The binder covers a mostly helical surface of a bacterial Knr4/Smi1-like domain-containing protein, where hydrophobic side chains lie among acidic ones. It is a nanobody, and it meets this target through the loops CDR1, CDR2 and CDR3. Every structure and binding outcome here is computed, not measured.

Target sequence: MLSSKVIEFCQGKGWWHENVPKEYEEALKKLNIDLQSDFAQFYLHADDGPTFYSRHQEIYQICWVMENTVYLEDMTVAQLTLGLPEAYIPLDSFEGEGGFFYNRQTGEVVLVELGESIELFLNGESRPEWPDFNTFLEWYFELKEEKAI

Starting nanobody: EVQLVESGGGVVQPGRSLRLSCAASGFAFKWYLMHWVRQAPGKGLEWIGNIILGDITDYNPSLKSLVTISRDDSTNTLYLQMNSLRAEDTAIYYCARHGFLLSSSGHVLDRLDSWGKGTLVTVSS

Computed backbone of the complex, before any changes:
Amino acid sequence: MLSSKVIEFCQGKGWWHENVPKEYEEALKKLNIDLQSDFAQFYLHADDGPTFYSRHQEIYQICWVMENTVYLEDMTVAQLTLGLPEAYIPLDSFEGEGGFFYNRQTGEVVLVELGESIELFLNGESRPEWPDFNTFLEWYFELKEEKAI
Amino acid sequence: EVQLVESGGGVVQPGRSLRLSCAASGFAFKWYLMHWVRQAPGKGLEWIGNIILGDITDYNPSLKSLVTISRDDSTNTLYLQMNSLRAEDTAIYYCARHGFLLSSSGHVLDRLDSWGKGTLVTVSS
Repeated sequence: MLSSKVIEFCQGKGWWHENVPKEYEEALKKLNIDLQSDFAQFYLHADDGPTFYSRHQEIYQICWVMENTVYLEDMTVAQLTLGLPEAYIPLDSFEGEGGFFYNRQTGEVVLVELGESIELFLNGESRPEWPDFNTFLEWYFELKEEKAI
Repeated sequence: EVQLVESGGGVVQPGRSLRLSCAASGFAFKWYLMHWVRQAPGKGLEWIGNIILGDITDYNPSLKSLVTISRDDSTNTLYLQMNSLRAEDTAIYYCARHGFLLSSSGHVLDRLDSWGKGTLVTVSS
């Protein structure tokens, strides 16, 4: 279930839409995303155009990029180039030689950065920073009181 | 700053071989898919091929028998070996980096986010 903090934040921004585009549902199905997941609930309803912006970083509106770009080809290139398992899909454009990836099988989010960090990750020597998508979104949109200080 | 500097061009006789180099700096070279592209006088850009994962390559089918792409990740250098050169191989040869940025186009040239200035190869008696 998607975090109520995230829903309320998106509503306050005017990003939350009750009507879900059919094309957005189809995009998530092509990505093999469970439509009942918190990931799907966010991307079906929250829309601020092609991307969201927080913490000086953009992340995709992934349904928009699936419909309007060659995201699937770019996903495959990123997976092959970085040596990532195919369950990991990019959440951003990897600008600055780093980016967020969502694991479709576990629901975790990781930050992948070129250099020593990615090598540790690929060797199983680092843990995901966000165990689920709700935790990632609450961090990304700065919605936790403890982390806002 | 991303920099790509090609070298090794010049005048070469038909039937000869030539190796071009591309020195890369300002980015983590080993993690990037790299390409060679050429432009003959008065012509458009022609994709030659690419290399990923050290020894995994893909080539333009019309050039496949004439070229070999390799890379040395310890020296951040991309290479293009060209054999049996012909007059029609006269061109400016560019190395280019495949970006991770999304593109709305399926054409490979639109995904190349950084280019060298090129090196001229002239195949002439």

Numbering runs sequentially along each chain, not by an antibody scheme. Each candidate mutates the running best nanobody and is compared with it; mutations carry forward only where stated.

## Candidate 1: L101G

L101, in CDR3, only grazes target D74 and S93. What happens when glycine removes its side chain?

Prediction: The modelled interaction gets much stronger, and L101G enters the running best. G101 grazes the same residues, so contacts do not explain the gain. Glycine may let the loop adopt a less strained shape.

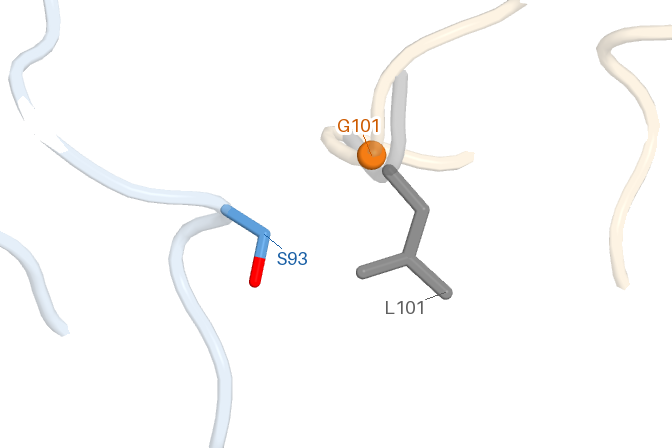
L101G beside target S93, with the old side chain gray, the new residue orange and the target blue. Dashes in these pictures mark polar contacts in a single prediction; the text goes by what most predictions agree on, which may be fewer bonds.

## Candidate 2: W31N and S103Q

W31, in CDR1, rests against target L82, L114, I118, E119 and L122. The backbone of S103, in CDR3, hydrogen-bonds to target D74 and the V70 backbone. Can amide side chains serve at both positions?

Prediction: The pair is expected to hurt badly. No reliable pose emerges. Losing tryptophan's broad hydrophobic face is a plausible cause, but the two effects cannot be separated.

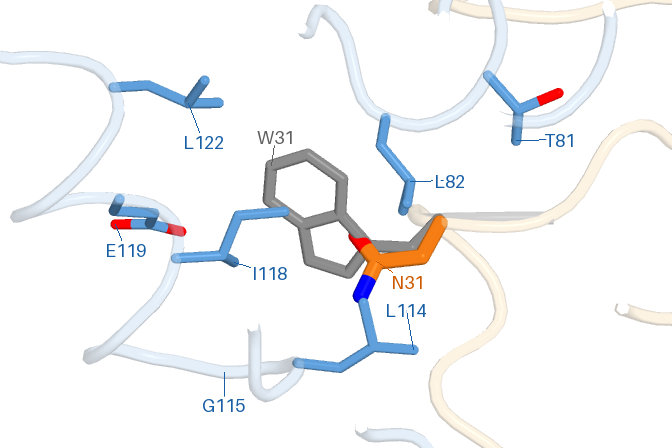
W31N, overlaid on the earlier pose, near target L82, L114, I118 and L122.

## Candidate 3: S103I

S103 holds target V70 and D74 through its backbone. How does a hydrophobic isoleucine fare here?

Prediction: The modelled interface deteriorates. I103 keeps the V70 bond but loses the one to D74. Binder H98, F100 and R111 also lose their packing against target V77, A78 and E73, respectively, suggesting that the bulkier side chain shifts CDR3.

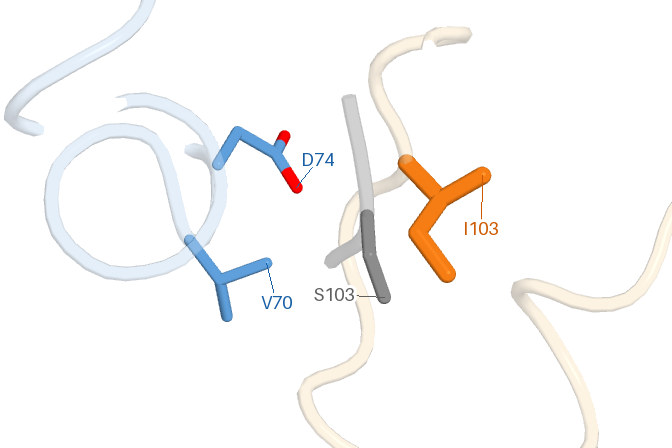
S103I beside target V70 and D74.

## Candidate 4: F100E and R111K

In CDR3, F100 nestles against target A78, T81, L82 and F94, while R111 forms salt bridges with target E73 and D74. What follows if the first becomes glutamate and the second lysine?

Prediction: Binding is predicted to weaken sharply, and the nanobody cannot be placed with confidence. Lysine preserves the positive charge, whereas glutamate brings a charge to a largely nonpolar patch. F100E is thus the likelier culprit, though neither mutation is tested alone.

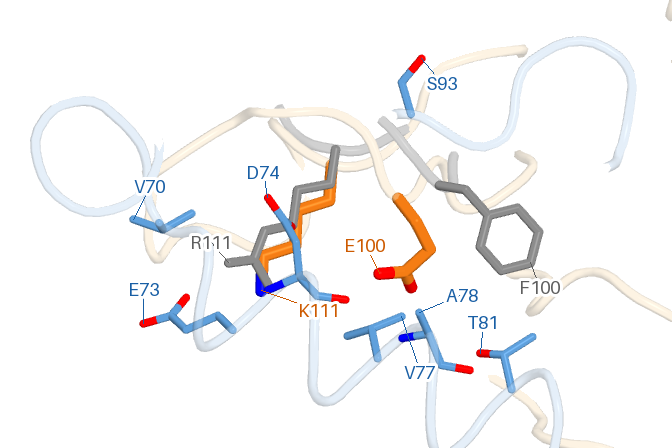
F100E and R111K, overlaid on the earlier pose, near target E73, D74, A78 and T81.

## Candidate 5: W31Y

W31 spans target L82, L114, I118, E119 and L122. How does tyrosine, a smaller aromatic with a hydroxyl, compare?

Prediction: The modelled interaction gets weaker. Y31 still lies against target L114 and I118 and hydrogen-bonds to E119, but loses L82 and L122. The new bond apparently cannot repay the lost hydrophobic coverage.

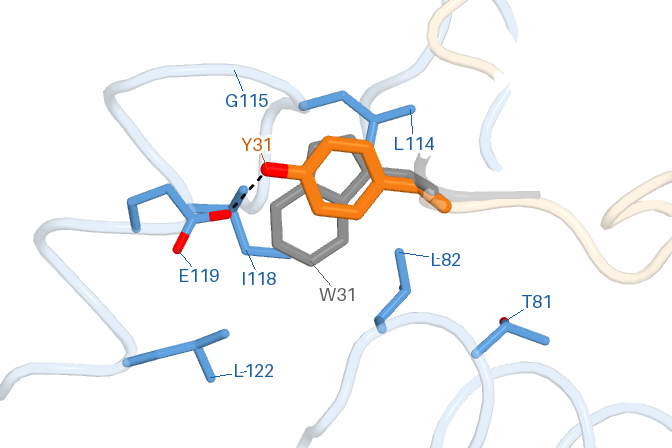
W31Y among target L82, L114, I118, E119 and L122.

## Candidate 6: K30H

K30, in CDR1, forms a salt bridge with target E119. What does histidine do in its place?

Prediction: It is expected to hurt. H30 makes no lasting contact with the target, probably because histidine is shorter than lysine and mostly uncharged at neutral pH.

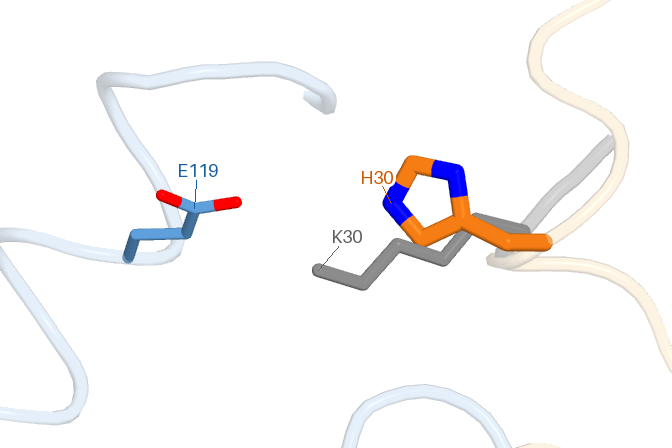
K30H beside target E119.

## Candidate 7: F100L

The F100 ring contacts target A78, T81, L82 and F94. Does leucine, also hydrophobic, suit this patch?

Prediction: The modelled interface deteriorates greatly. L100 retains target T81 and F94 but loses A78 and L82. Size and shape seem to matter here as well as hydrophobicity.

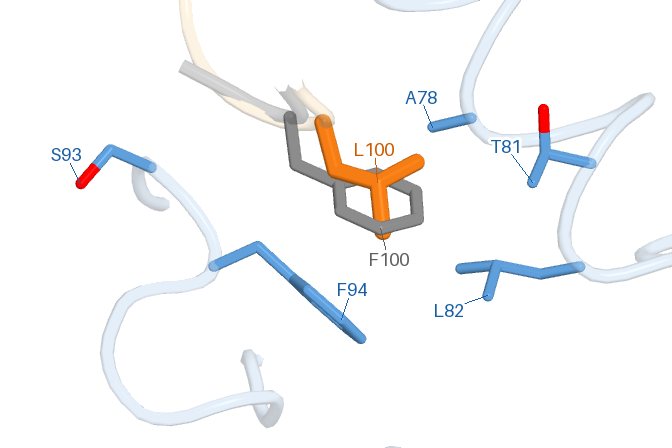
F100L among target A78, T81, L82 and F94.

## Candidate 8: L102V and S103T

L102, in CDR3, sits against target Y60, V65, T69 and Y71, and its neighbour S103 bonds to target V70 and D74. What if both become beta-branched, forking next to the backbone?

Prediction: The pair is predicted to strengthen binding, and both mutations join the running best. V102 keeps leucine's partners. T103 keeps the backbone bonds and adds a side-chain hydrogen bond to target D74, although binder R111 loses its packing against target E73. Threonine's hydroxyl may explain the contrast with isoleucine, but neither mutation can be credited alone.

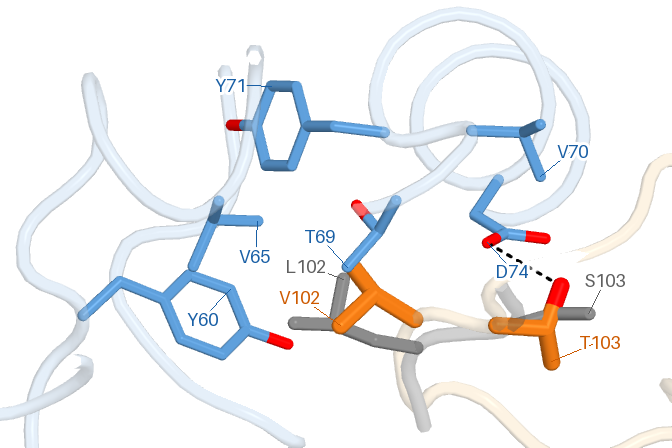
L102V and S103T with target Y60, V65, T69, V70, Y71 and D74.

## Candidate 9: S105M

S105, in CDR3, just brushes target V70. What does the longer methionine change?

Prediction: The modelled interaction gets weaker. M105 still only brushes V70, while binder V102 gains contact with target D74. These contacts offer no clear reason for the decline.

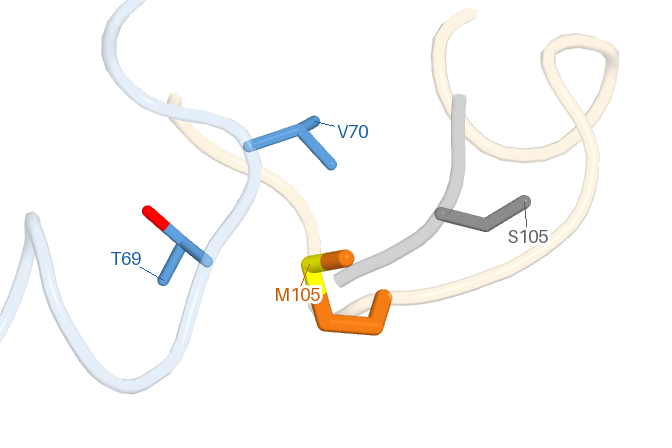
S105M near target T69 and V70.

## Candidate 10: F100M

F100 fills the space by target A78, T81, L82 and F94. Can a flexible methionine take over?

Prediction: The swap is expected to hurt. M100 reaches target T81, L82 and F94 but misses A78. Keeping L82 may be why the penalty is milder than leucine's.

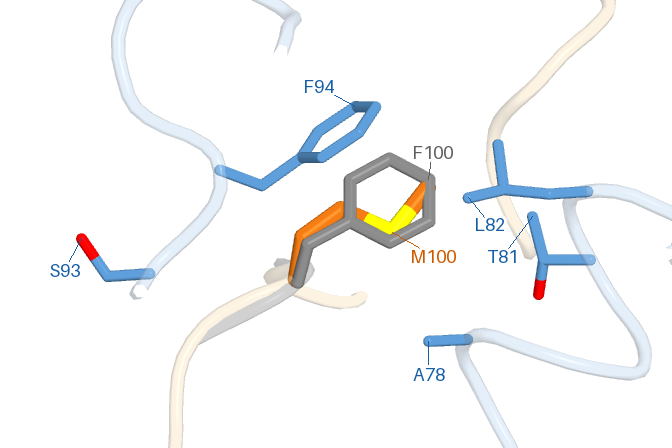
F100M among target A78, T81, L82 and F94.

## Candidate 11: W31Y and V102I

W31 covers target L82, L114, I118, E119 and L122, while V102 meets target Y60, V65, T69 and Y71. How does shrinking one and enlarging the other play out?

Prediction: Binding is predicted to weaken. Y31 hydrogen-bonds to target E119 and the G115 backbone but again loses L82 and L122, while I102 adds contact with target D74. W31Y is the likely cause given its earlier result; the effect of V102I alone is unknown.

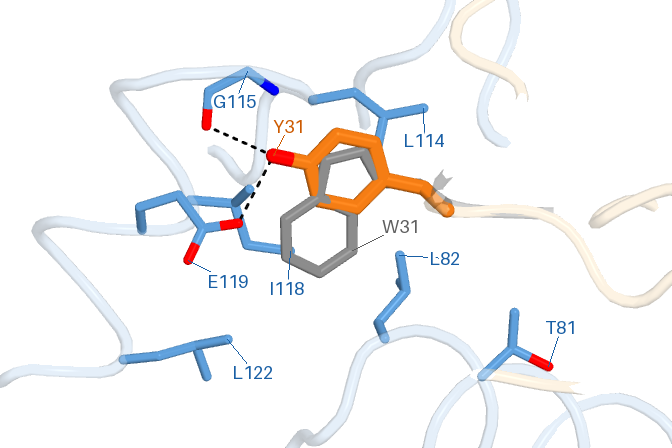
W31Y among target L82, L114, G115, I118, E119 and L122.

## Candidate 12: S105L and G106S

S105 skims target V70, and G106, also in CDR3, skims target V70 and E73. What comes of enlarging both?

Prediction: The modelled interface deteriorates. Both new residues remain at the fringe, and binder V102 picks up target D74. The contacts leave the loss unexplained, though this stretch of loop may prefer small residues.

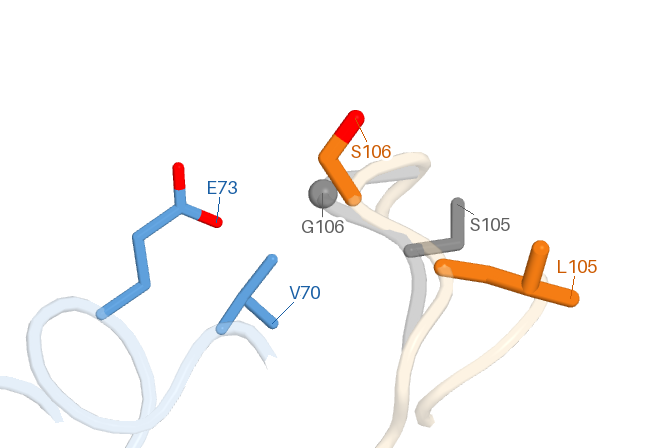
S105L and G106S near target V70 and E73.

## Candidate 13: A28H and F100M

A28, in CDR1, touches target L114 and bonds through its backbone to target E97. F100 lies against target A78, T81, L82 and F94. What do histidine and methionine do together?

Prediction: The modelled interaction is about unchanged, so neither mutation is kept. H28 adds packing and a side-chain hydrogen bond with target E97, while M100 again misses target A78. Since F100M alone is expected to hurt, A28H appears to offset it.

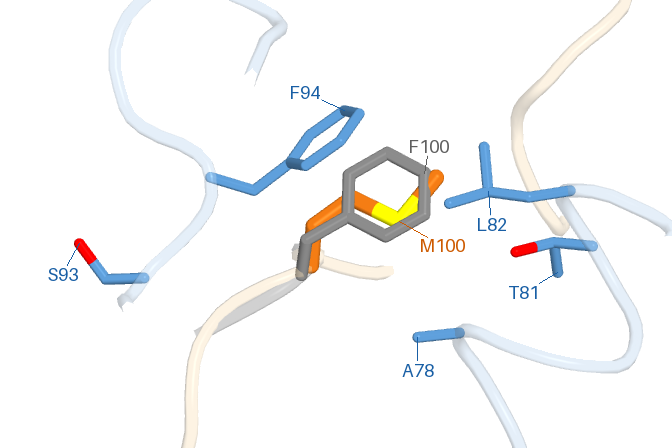
F100M with target A78, T81, L82 and F94.

## Candidate 14: L53R

L53, in CDR2, makes only glancing contact with target T81. How does a long, charged arginine fare?

Prediction: It is expected to help, and L53R joins the running best. R53 hydrogen-bonds to the backbone of target T81 and L82. They lie at the end of a helix, where free carbonyl oxygens probably welcome donors that leucine lacks.

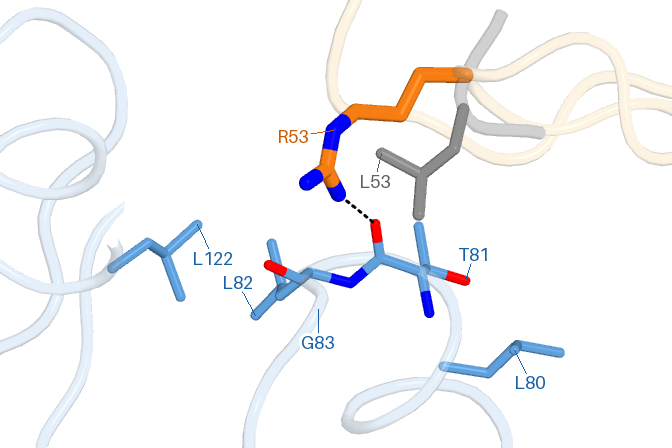
L53R near target L80, T81, L82 and G83.

## Candidate 15: L33N

L33, in CDR1, lightly touches target V77 and T81. What does a polar asparagine of similar size do?

Prediction: The modelled interaction gets much weaker. N33 hydrogen-bonds to target E58, while binder V102 loses target V65. Leucine may support the arrangement of the loops, so that replacing it shifts the pose.

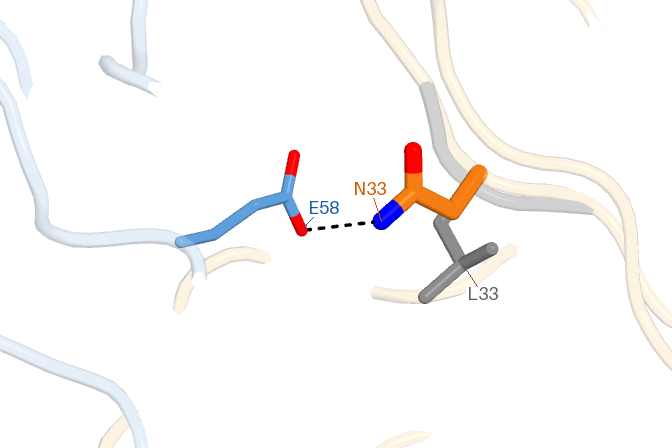
L33N near target E58, with the old binder overlaid on the new pose.

## What the target wants

The best design overall is candidate 14, carrying L53R, L101G, L102V and S103T. It is predicted to bind much more strongly than the start, and its interface is modelled with confidence.

Final sequence: EVQLVESGGGVVQPGRSLRLSCAASGFAFKWYLMHWVRQAPGKGLEWIGNIIRGDITDYNPSLKSLVTISRDDSTNTLYLQMNSLRAEDTAIYYCARHGFGVTSSGHVLDRLDSWGKGTLVTVSS

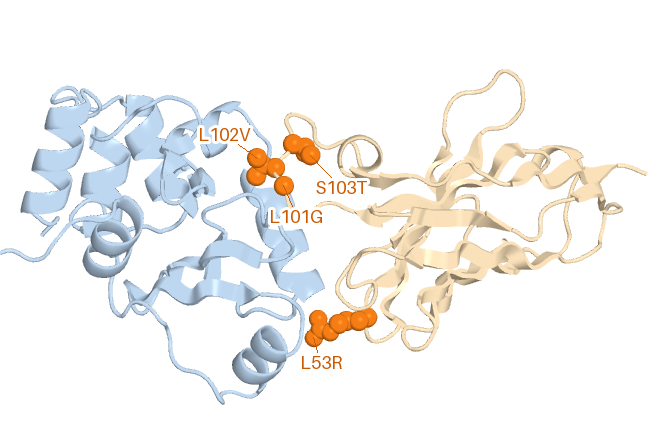
The final complex, with the target pale blue, the binder pale orange and side chains that differ from the start as orange spheres.

The predictions favor large aromatics at two binder positions: W31 across target L82, L114, I118 and L122, and F100 against target A78, T81, L82 and F94. In CDR3 they also favor glycine at 101, followed by a hydrophobic V102 paired with T103, which hydrogen-bonds to target V70 and D74.

Around this core, the favored design places positive charges opposite acids: K30 faces target E119, and R111 faces target E73 and D74. Binder R53 donates hydrogen bonds to the helix end, while A28 and Y32 bond to target E97. Histidine at 28 looks promising but is untested alone.

The predictions argue against smaller residues at 31 and 100, histidine at 30, asparagine at 33, isoleucine at 103 and added bulk around 105 and 106. A new hydrogen bond does not guarantee a better modelled interface, and positions that hardly touch the target, such as 33 and 101, can matter greatly.